# Side-chain swaps in a minibinder against a RelE/StbE toxin

The target was a RelE/StbE family addiction module toxin from Actinomycetes.

Target sequence: MIVKFEKQFQADLKKIVRAQPAIKEELQELILVITELGRIPESYDPHLLTNARGNYTGYWGLHLQEGRFDVIAVHYQNDSELIRFIRIGSHQELFQGKQL

Starting binder sequence: SRVIQERAQRLVDEAFPRMVRRAARKAGIPLSPRLERRMQRHLPPKLVAFVQRLKAAGGDRLSRAELRRRFGEFKVDLADRHAVPDLRRIARQ

The predicted pose of the binder on its target:
């Protein structure tokens, strides 16, 4: 599977990694798993975002850091061959505090 | 390789949960939901490394019998050399 990162995701990630460096290593591991195994492991809790304000309806969210910290990666997959990572951050940063 | 990917996905879905539970019993450590999630995050990278080695060793040119043999050996090795000691280490964190 091919993994692509949107410009805004990269900007989000730079900010979050500065505060929590462990996220970079975890994301690198996840990308290797997605690339080689062709899917997101269920332990990341990938789920459809619904009732999202703004532009995230129809996108997916997954949880990093085992939920110990509020870190969500927003992603989209139109086919089985390509996944795009759109945003990364807390519920507050991405959804103005709404739990999705 | 589709065959390799499908075999790896079944290992994650079917074997890893049993392996983690068995490792916790052998270690004498209660398997909390948090420890289980940590172990389920810990094992897939080792499988990825194995899949990369299979691809280097021939990938799609390997027979079904050879793939079955190598996956079987990896599963036993992962259980014996990693799951139990790694569960003990992770449980202390």
């Amino acid at each position: 599977m091919i993994v692509k990162f949107e410009k805004q995701f990269q900007a989000d990630l730079k900010k979050i990694v500065r505060a929590q460096p462990a996220i970079k290593e975890e994301l690198q591991e996840l990308i290797l798993v997605i690339t080689e195994l062709g899917r997101i492991p269920e332990s990341y809790d990938p789920h459809l975002l619904t009732n999202a304000r703004g532009n995230y309806t129809g996108y997916w969210g997954l949880h990093l850091q085992e939920g110990r910290f509020d870190v969500i990666a927003v992603h989209y997959q139109n086919d089985s061959e390509l996944i795009r990572f759109i945003r990364i951050g807390s519920h507050q940063e991405l959804f103005q505090g709404k739990q999705l | 390789s589709r065959v390799i990917q499908e075999r790896a996905q079944r290992l994650v879905d079917e074997a890893f949960p049993r392996m983690v539970r068995r490792a916790a019993r052998k270690a004498g450590i209660p398997l909390s939901p948090r420890l289980e999630r940590r172990m389920q995050r810990h094992l897939p990278p080792k499988l990825v490394a194995f899949v990369q080695r299979l691809k280097a060793a021939g990938g799609d040119r390997l027979s079904r019998a050879e793939l079955r043999r190598r996956f079987g050996e990896f599963k036993v090795d992962l259980a014996d050399r990693h799951a139990v000691p790694d569960l003990r280490r992770i449980a202390r964190q």

All structures and outcomes here were predicted rather than measured, and real binding may differ.

Step 1. The swap M19A shortened a methionine in the binder's first helix that had no steady contact with the target. The variant ranked about level with the starting design, which remained the incumbent, the best design so far. A19 made no steady contact either, and although a few contacts shifted elsewhere, this side chain appeared to matter little.

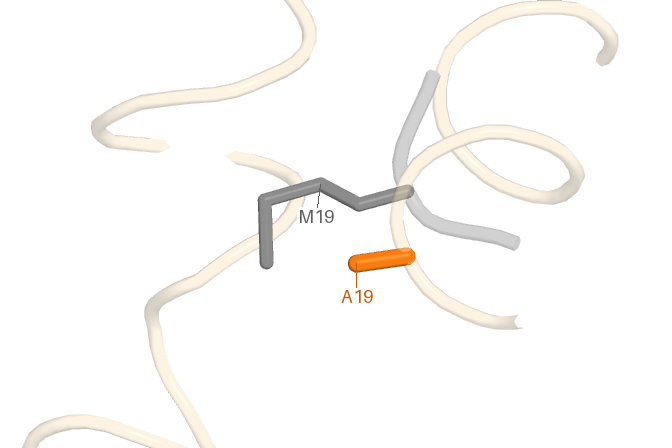
M19A is shown with the old side chain gray and the new one orange; target residues, blue in close-ups, are too distant to appear here. These views use one predicted model apiece and draw its polar contacts as dashes; the text goes by what most predictions agree on, which may be fewer bonds.

Step 2. Q5R, R34E, V48P and R53E were made together. Binder Q5 had rested on target L37, R34 had sat near the like-charged target R68, V48 had packed against target L32, V33, E36 and L37, and R53 had no regular partner. The variant ranked far lower, and its position on the target was uncertain. Proline may have disrupted the second helix at a central contact, though no swap was tested alone.

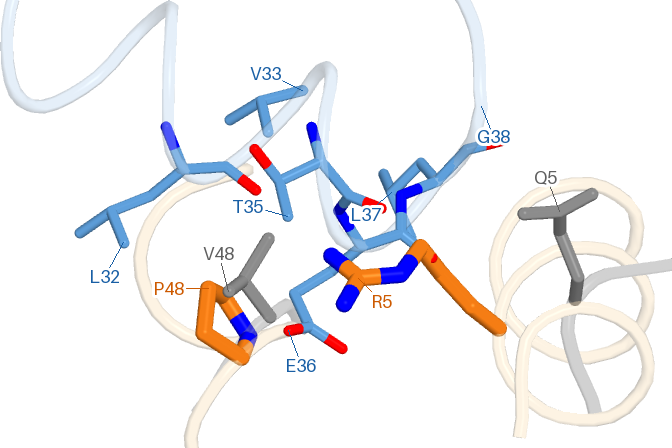
V48P and Q5R are overlaid on the earlier pose, near target L32, V33, E36 and L37.

Step 3. This step combined V3T, R10E, R41A and P45R. Binder V3 and R10 had no steady contacts, and P45 only grazed target E29 and V33, but R41 had formed a salt bridge with target E26 and lain against S43, Y44 and E66. The combination badly underperformed in silico and gave no reliable binding mode. Cutting the well-connected R41 back to a methyl group was one plausible cause.

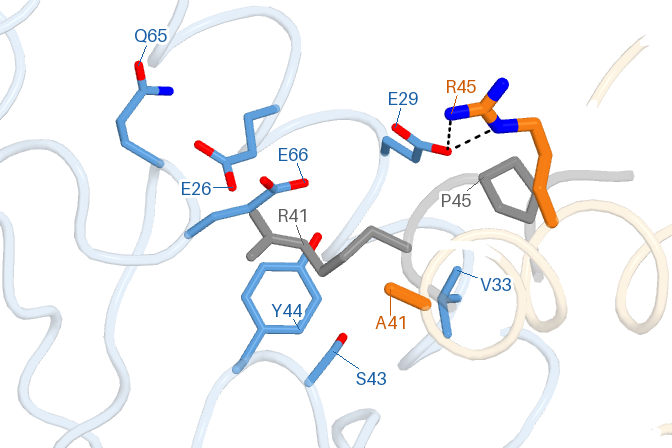
R41A and P45R appear with target E26, E29, V33, S43, Y44 and E66.

Step 4. Q5R was paired with R41L, changing the binder's glutamine on target L37 and its arginine beside target E26, S43, Y44 and E66. The pair was predicted to strengthen binding and became the incumbent. R5 packed against target L37 and G38 and formed a salt bridge with E81. L41 gave up the bridge to target E26 but kept the other partners, suggesting that nonpolar packing sufficed around the tyrosine. Either swap could have supplied the gain.

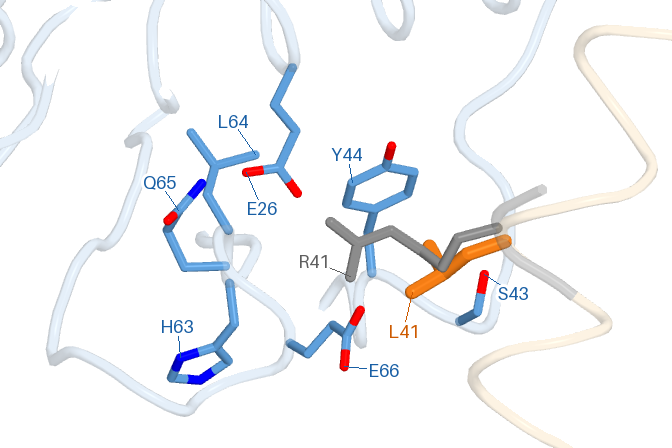
R41L is shown among target E26, S43, Y44 and E66.

Step 5. Next came L41M, P44M, V51D and Q52Y, all in the binder's second helix. L41 had contacted target S43, Y44 and E66, P44 had met target V33, and Q52 had leaned on target E36, which V51 only brushed. This design ranked far below the incumbent and could not be placed with confidence. An aspartate near the acidic target E36 may have been repelled, but the other swaps could also have contributed.

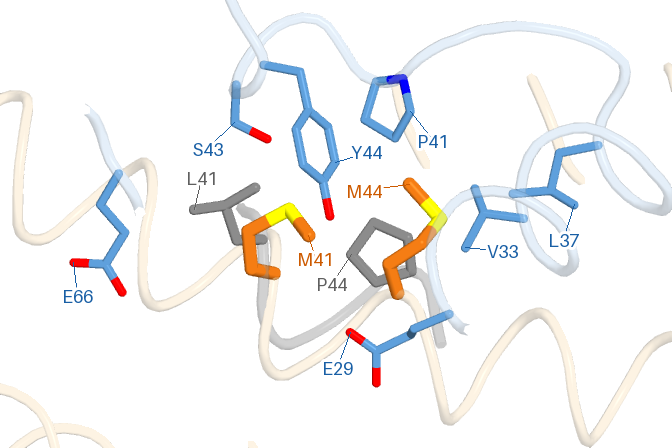
L41M and P44M are laid onto the earlier pose beside target V33, S43, Y44 and E66.

Step 6. V12K, D13Q, R37L and Q52H were tried at once. Binder V12 and R37 had lightly touched target L37 and S43, respectively, D13 had formed a salt bridge with target R39, and Q52 had rested on target E36. Predicted binding weakened sharply, with no dependable complex. Possible costs included losing the salt bridge and putting a charged lysine beside a nonpolar leucine.

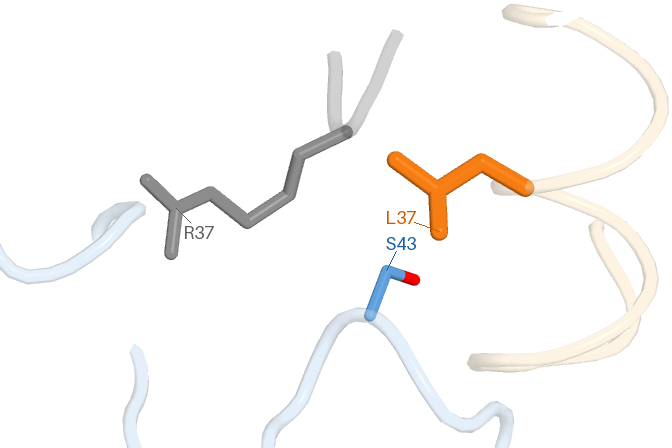
R37L is superimposed on the earlier pose next to target S43.

Step 7. A8L enlarged an alanine in the binder's first helix that scarcely reached target L37. The variant ranked far lower, and no trustworthy placement emerged. Leucine's branched shape may have fitted poorly in this particular design, but there were no contacts to confirm that.

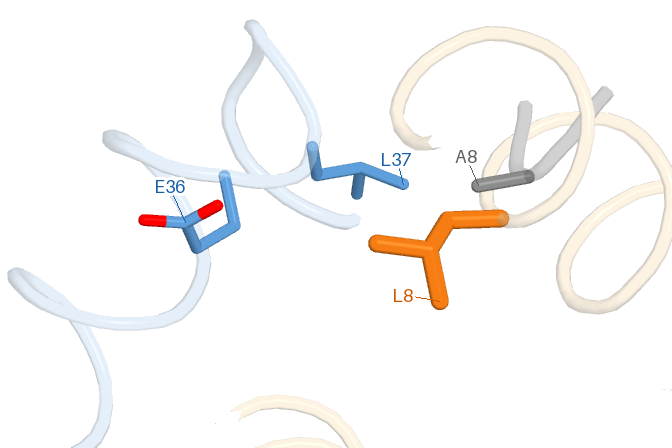
A8L is shown beside target E36 and L37.

Step 8. R34A removed the binder arginine near target R68, while L41F put an aromatic ring in place of the leucine on target S43, Y44 and E66. Together they underperformed heavily in silico, leaving the binding mode unresolved. Relieving a like-charge pairing should ordinarily do little harm, so the rigid ring was the likelier cause, though it was not isolated.

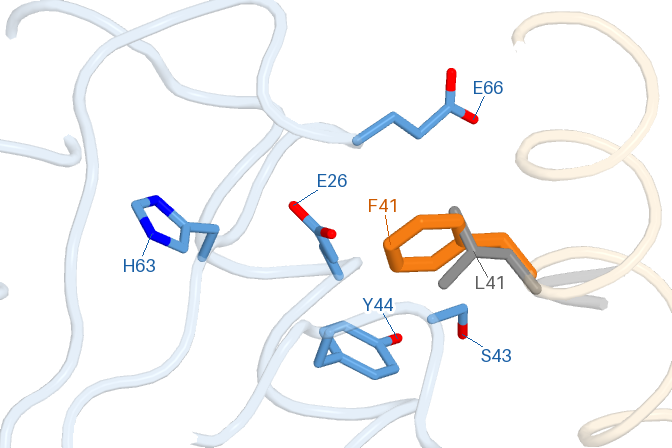
L41F appears with target E26, S43, Y44, H63 and E66.

Step 9. A8M changed the same binder alanine as step 7, at the fringe of target L37. It outperformed the incumbent in silico and was carried forward alongside R5 and L41. M8 packed against target E36 and L37. Binder Q9 and V12 also settled onto target L37, while binder L47 and V48 left it and Q9 stopped packing against target R39. Methionine's flexible, unbranched chain probably reached this surface in a way that neither alanine nor leucine could in this background.

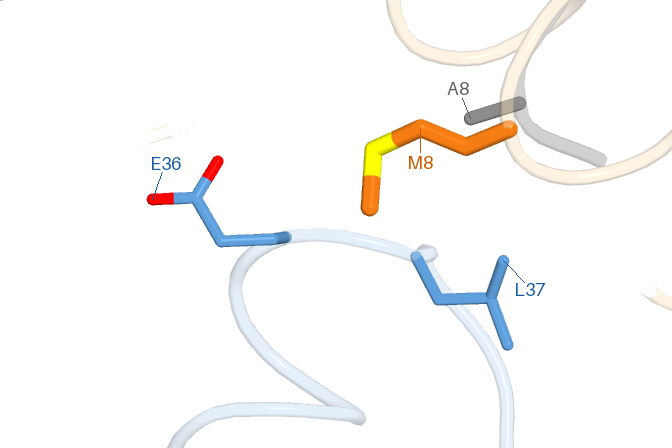
A8M is drawn next to target E36 and L37.

Step 10. R5Q and M8L altered neighboring turns of the binder's first helix. R5 had engaged target L37, G38 and E81, and M8 had covered target E36 and L37. The pair was predicted to weaken binding greatly, and no convincing arrangement was found. The result echoed the leucine in step 7, with the loss of the salt bridge to target E81 as a possible further cost.

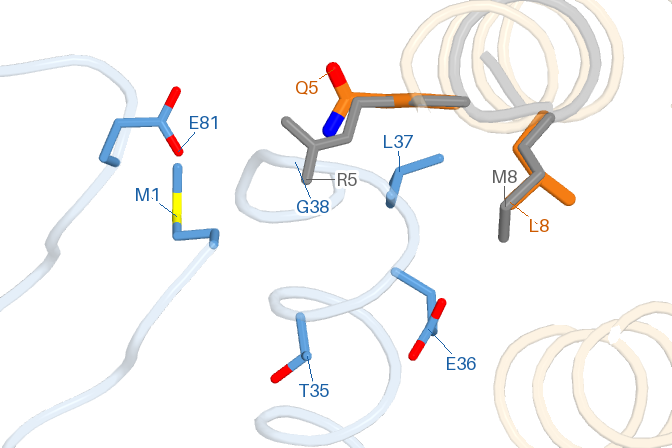
R5Q and M8L are shown with target E36, L37, G38 and E81.

Step 11. R38E and L41E placed glutamates in the binder's second helix. R38 had formed a salt bridge with target E66, and L41 had lain against target S43, Y44 and E66. The variant ranked much lower and had no well-defined position. Both new charges would have faced the acidic target E66, making repulsion a reasonable explanation.

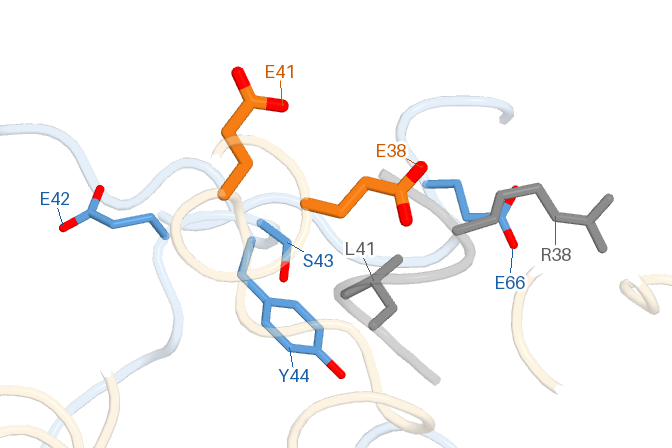
L41E and R38E are overlaid on the earlier pose near target E42, S43, Y44 and E66.

Step 12. M8V alone replaced the binder methionine lying on target E36 and L37. It underperformed by a wide margin in silico, without a reliable complex. Valine is shorter, branches close to the backbone and favors helices less, so it may have sacrificed both reach and helix stability.

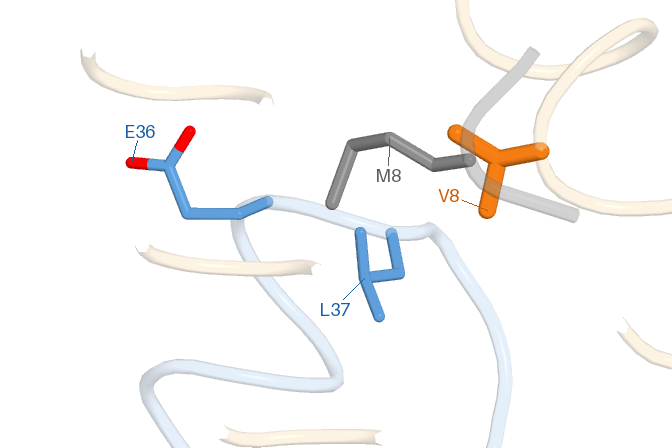
M8V appears alongside target E36 and L37.

Step 13. The swaps were R5S, R37N, Q40N and V48H. Binder R5 had contacted target L37, G38 and E81, and R37 by now hydrogen-bonded to the backbone of target S43 and E66. Binder Q40 had skimmed target S43, and V48 had packed against target L32, V33 and E36. The design ranked far lower, with its placement in doubt. Shortening the arginines probably removed polar contacts, and histidine may have suited the largely nonpolar patch poorly.

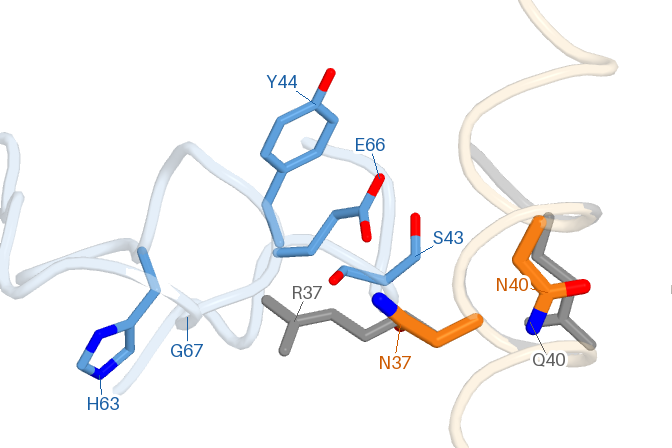
R37N and Q40N are laid onto the earlier pose by target S43, Y44 and E66.

Step 14. V12A, R37K, V48L and K55R each preserved the residue's chemical class. Binder V12 had touched target L37, R37 had bonded to the backbone of target S43 and E66, V48 had met target L32, V33 and E36, and K55 had formed a salt bridge with target E36. Predicted binding was much weaker, and the binder could not be positioned reliably. The cause stayed unclear, but side-chain shape seemed to matter beyond charge and polarity.

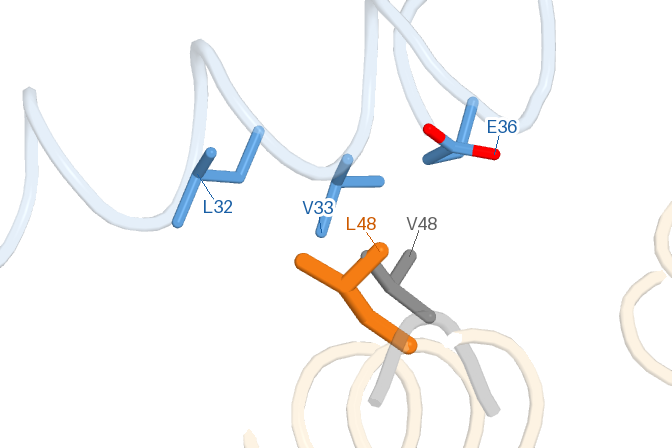
V48L is shown against target L32, V33 and E36.

Step 15. Q9R, L41R, P45R and V48L were combined. Binder Q9 had hydrogen-bonded to the backbone of target L37, and L41 had covered target S43, Y44 and E66. Binder P45 had rested on target E29 and V33, and V48 on target L32, V33 and E36. The variant ranked lower. R41 and R45 formed salt bridges with target E26 and E29, respectively, and L48 kept the valine's partners. However, R9 sat near the positive target R39, binder V12 left target L37, and binder R37 lost its hydrogen bonds to the target backbone. These costs may have outweighed the new polar contacts.

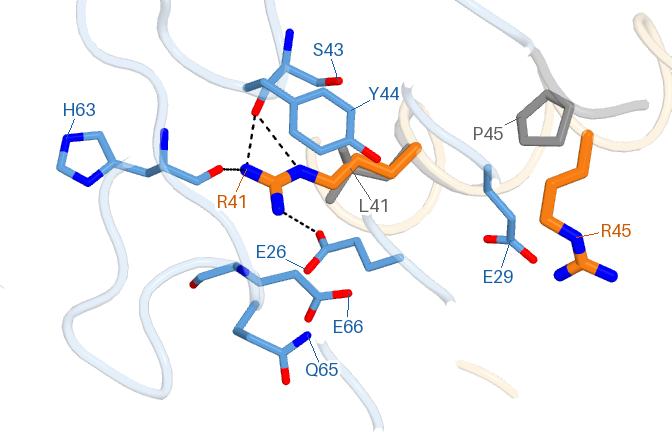
L41R and P45R appear with target E26, E29, S43, Y44 and E66.

Step 16. R5Q, M8L, M19A and P44I were made together. Binder R5 had engaged target L37, G38 and E81, M8 had lain on target E36 and L37, M19 had no steady partner, and P44 had touched target V33. The set outperformed the incumbent in silico and replaced it. I44 packed against target P41 and Y44, Q5 kept target L37, L8 kept target E36, and A19 remained without a partner. Binder V48 and V51 gained contacts with target E29 and L32, respectively. Only M19A and P44I separated this design from step 10, and M19A had been neutral in step 1, so P44I was the likeliest source of the gain, though it was never tested alone. Isoleucine may have added nonpolar packing and regularized the helix, seating the binder in a way that accommodated L8.

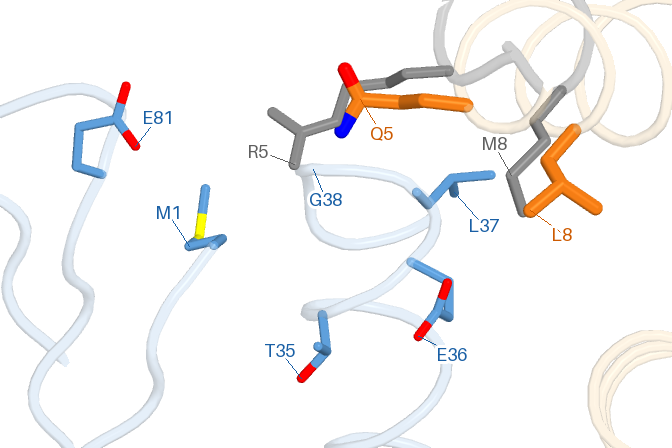
R5Q and M8L are drawn near target E36, L37, G38 and E81.

Step 17. I44W and V48F introduced aromatic rings where binder I44 had met target P41 and Y44, and V48 had met target E29 and L32. The variant ranked far below the new incumbent. W44 spread across target E29, V33, L37, P41 and Y44 and hydrogen-bonded to S43, while F48 kept only target L32, which binder V51 and Q52 both lost. The contacts did not fully explain so large a drop, although the bulky rings may have displaced the next turn of the helix.

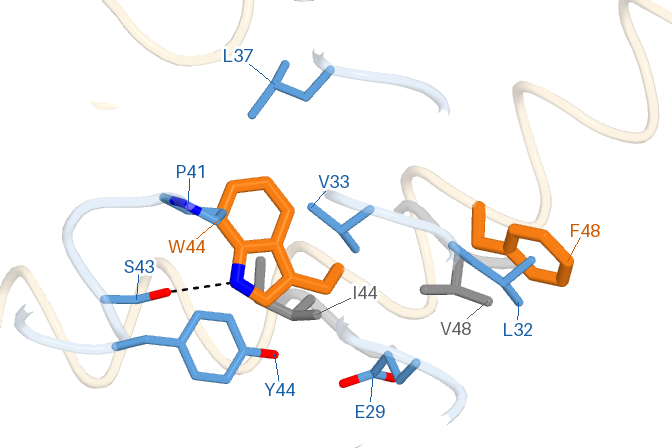
I44W and V48F are shown among target E29, L32, V33, L37, P41, S43 and Y44.

Step 18. R37D reversed the charge of a binder arginine that had packed against target S43 and E66 and formed a salt bridge with the latter. The swap was predicted to weaken binding severely, and no credible complex remained. As a lone change, it tied the loss to this position, where a short, acidic side chain probably gave up the packing and repelled target E66.

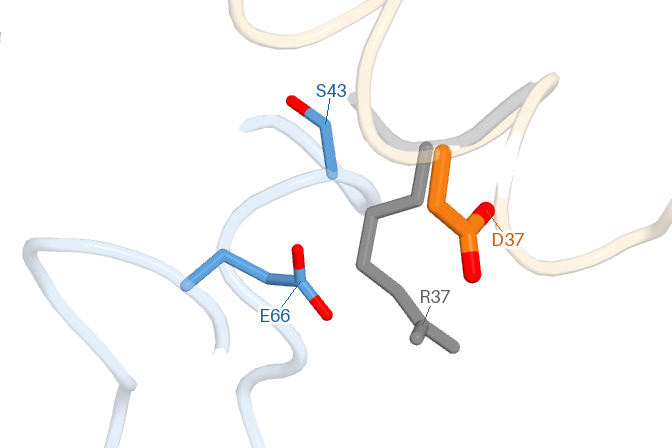
R37D is superimposed on the earlier pose beside target S43 and E66.

Step 19. P45K and V48E added charges where binder P45 had rested on target E29, and V48 on target E29 and L32. The pair greatly underperformed in silico, with no clear placement. Lysine could in principle have paired with target E29, so a glutamate beside that acid and the nonpolar L32 seemed the likelier problem.

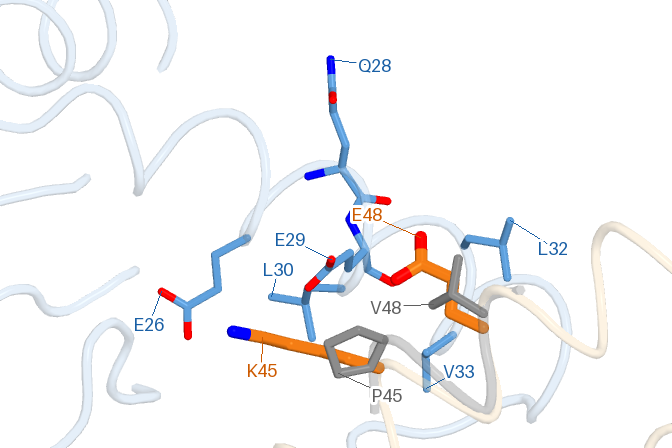
V48E and P45K are overlaid on the earlier pose near target E26, E29, L32 and V33.

The best design overall came from step 16. It ranked far higher than the start and had a confidently predicted interface. Its net swaps were A8L, M19A, R41L and P44I, since position 5 had returned to glutamine.

Final binder sequence: SRVIQERLQRLVDEAFPRAVRRAARKAGIPLSPRLERRMQLHLIPKLVAFVQRLKAAGGDRLSRAELRRRFGEFKVDLADRHAVPDLRRIARQ

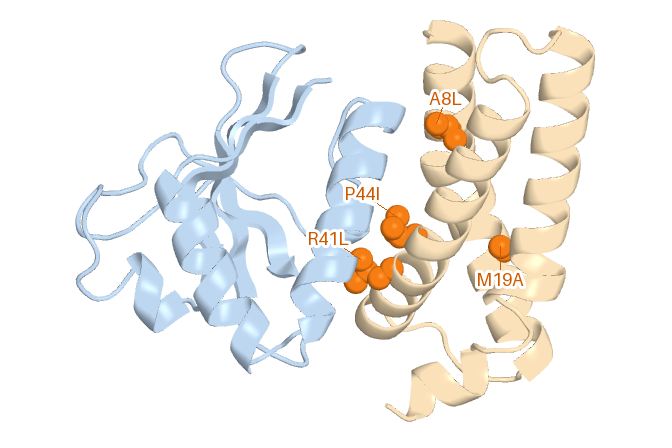
The whole final complex is shown with the target pale blue, the binder pale orange and the side chains that differ from the start as orange spheres.

The predictions favored a binder with moderately sized nonpolar side chains flanked by complementary charges. On its second helix, that meant leucine at 41 and isoleucine at 44 around target Y44, with P45 on target E29 and valines at 48 and 51 on target L32. On its first helix, Q5, Q9 and V12 gathered around target L37, with Q9 bonding to the backbone. Binder position 8 depended on context: methionine was preferred while P44 was present, and leucine ranked well only alongside I44 and A19. At the edges, the favored design paired binder R37 with target E66, binder K55 with target E36, and binder D13 with target R39.

The predictions most directly disfavored aspartate at binder position 37 and valine at 8. Combined swaps also argued, less conclusively, against acids at 38, 41, 48 and 51, aromatic rings at 41, 44 and 48, alanine at 41 and proline at 48. Extra salt bridges or a wider spread of contacts did not by themselves earn a higher rank.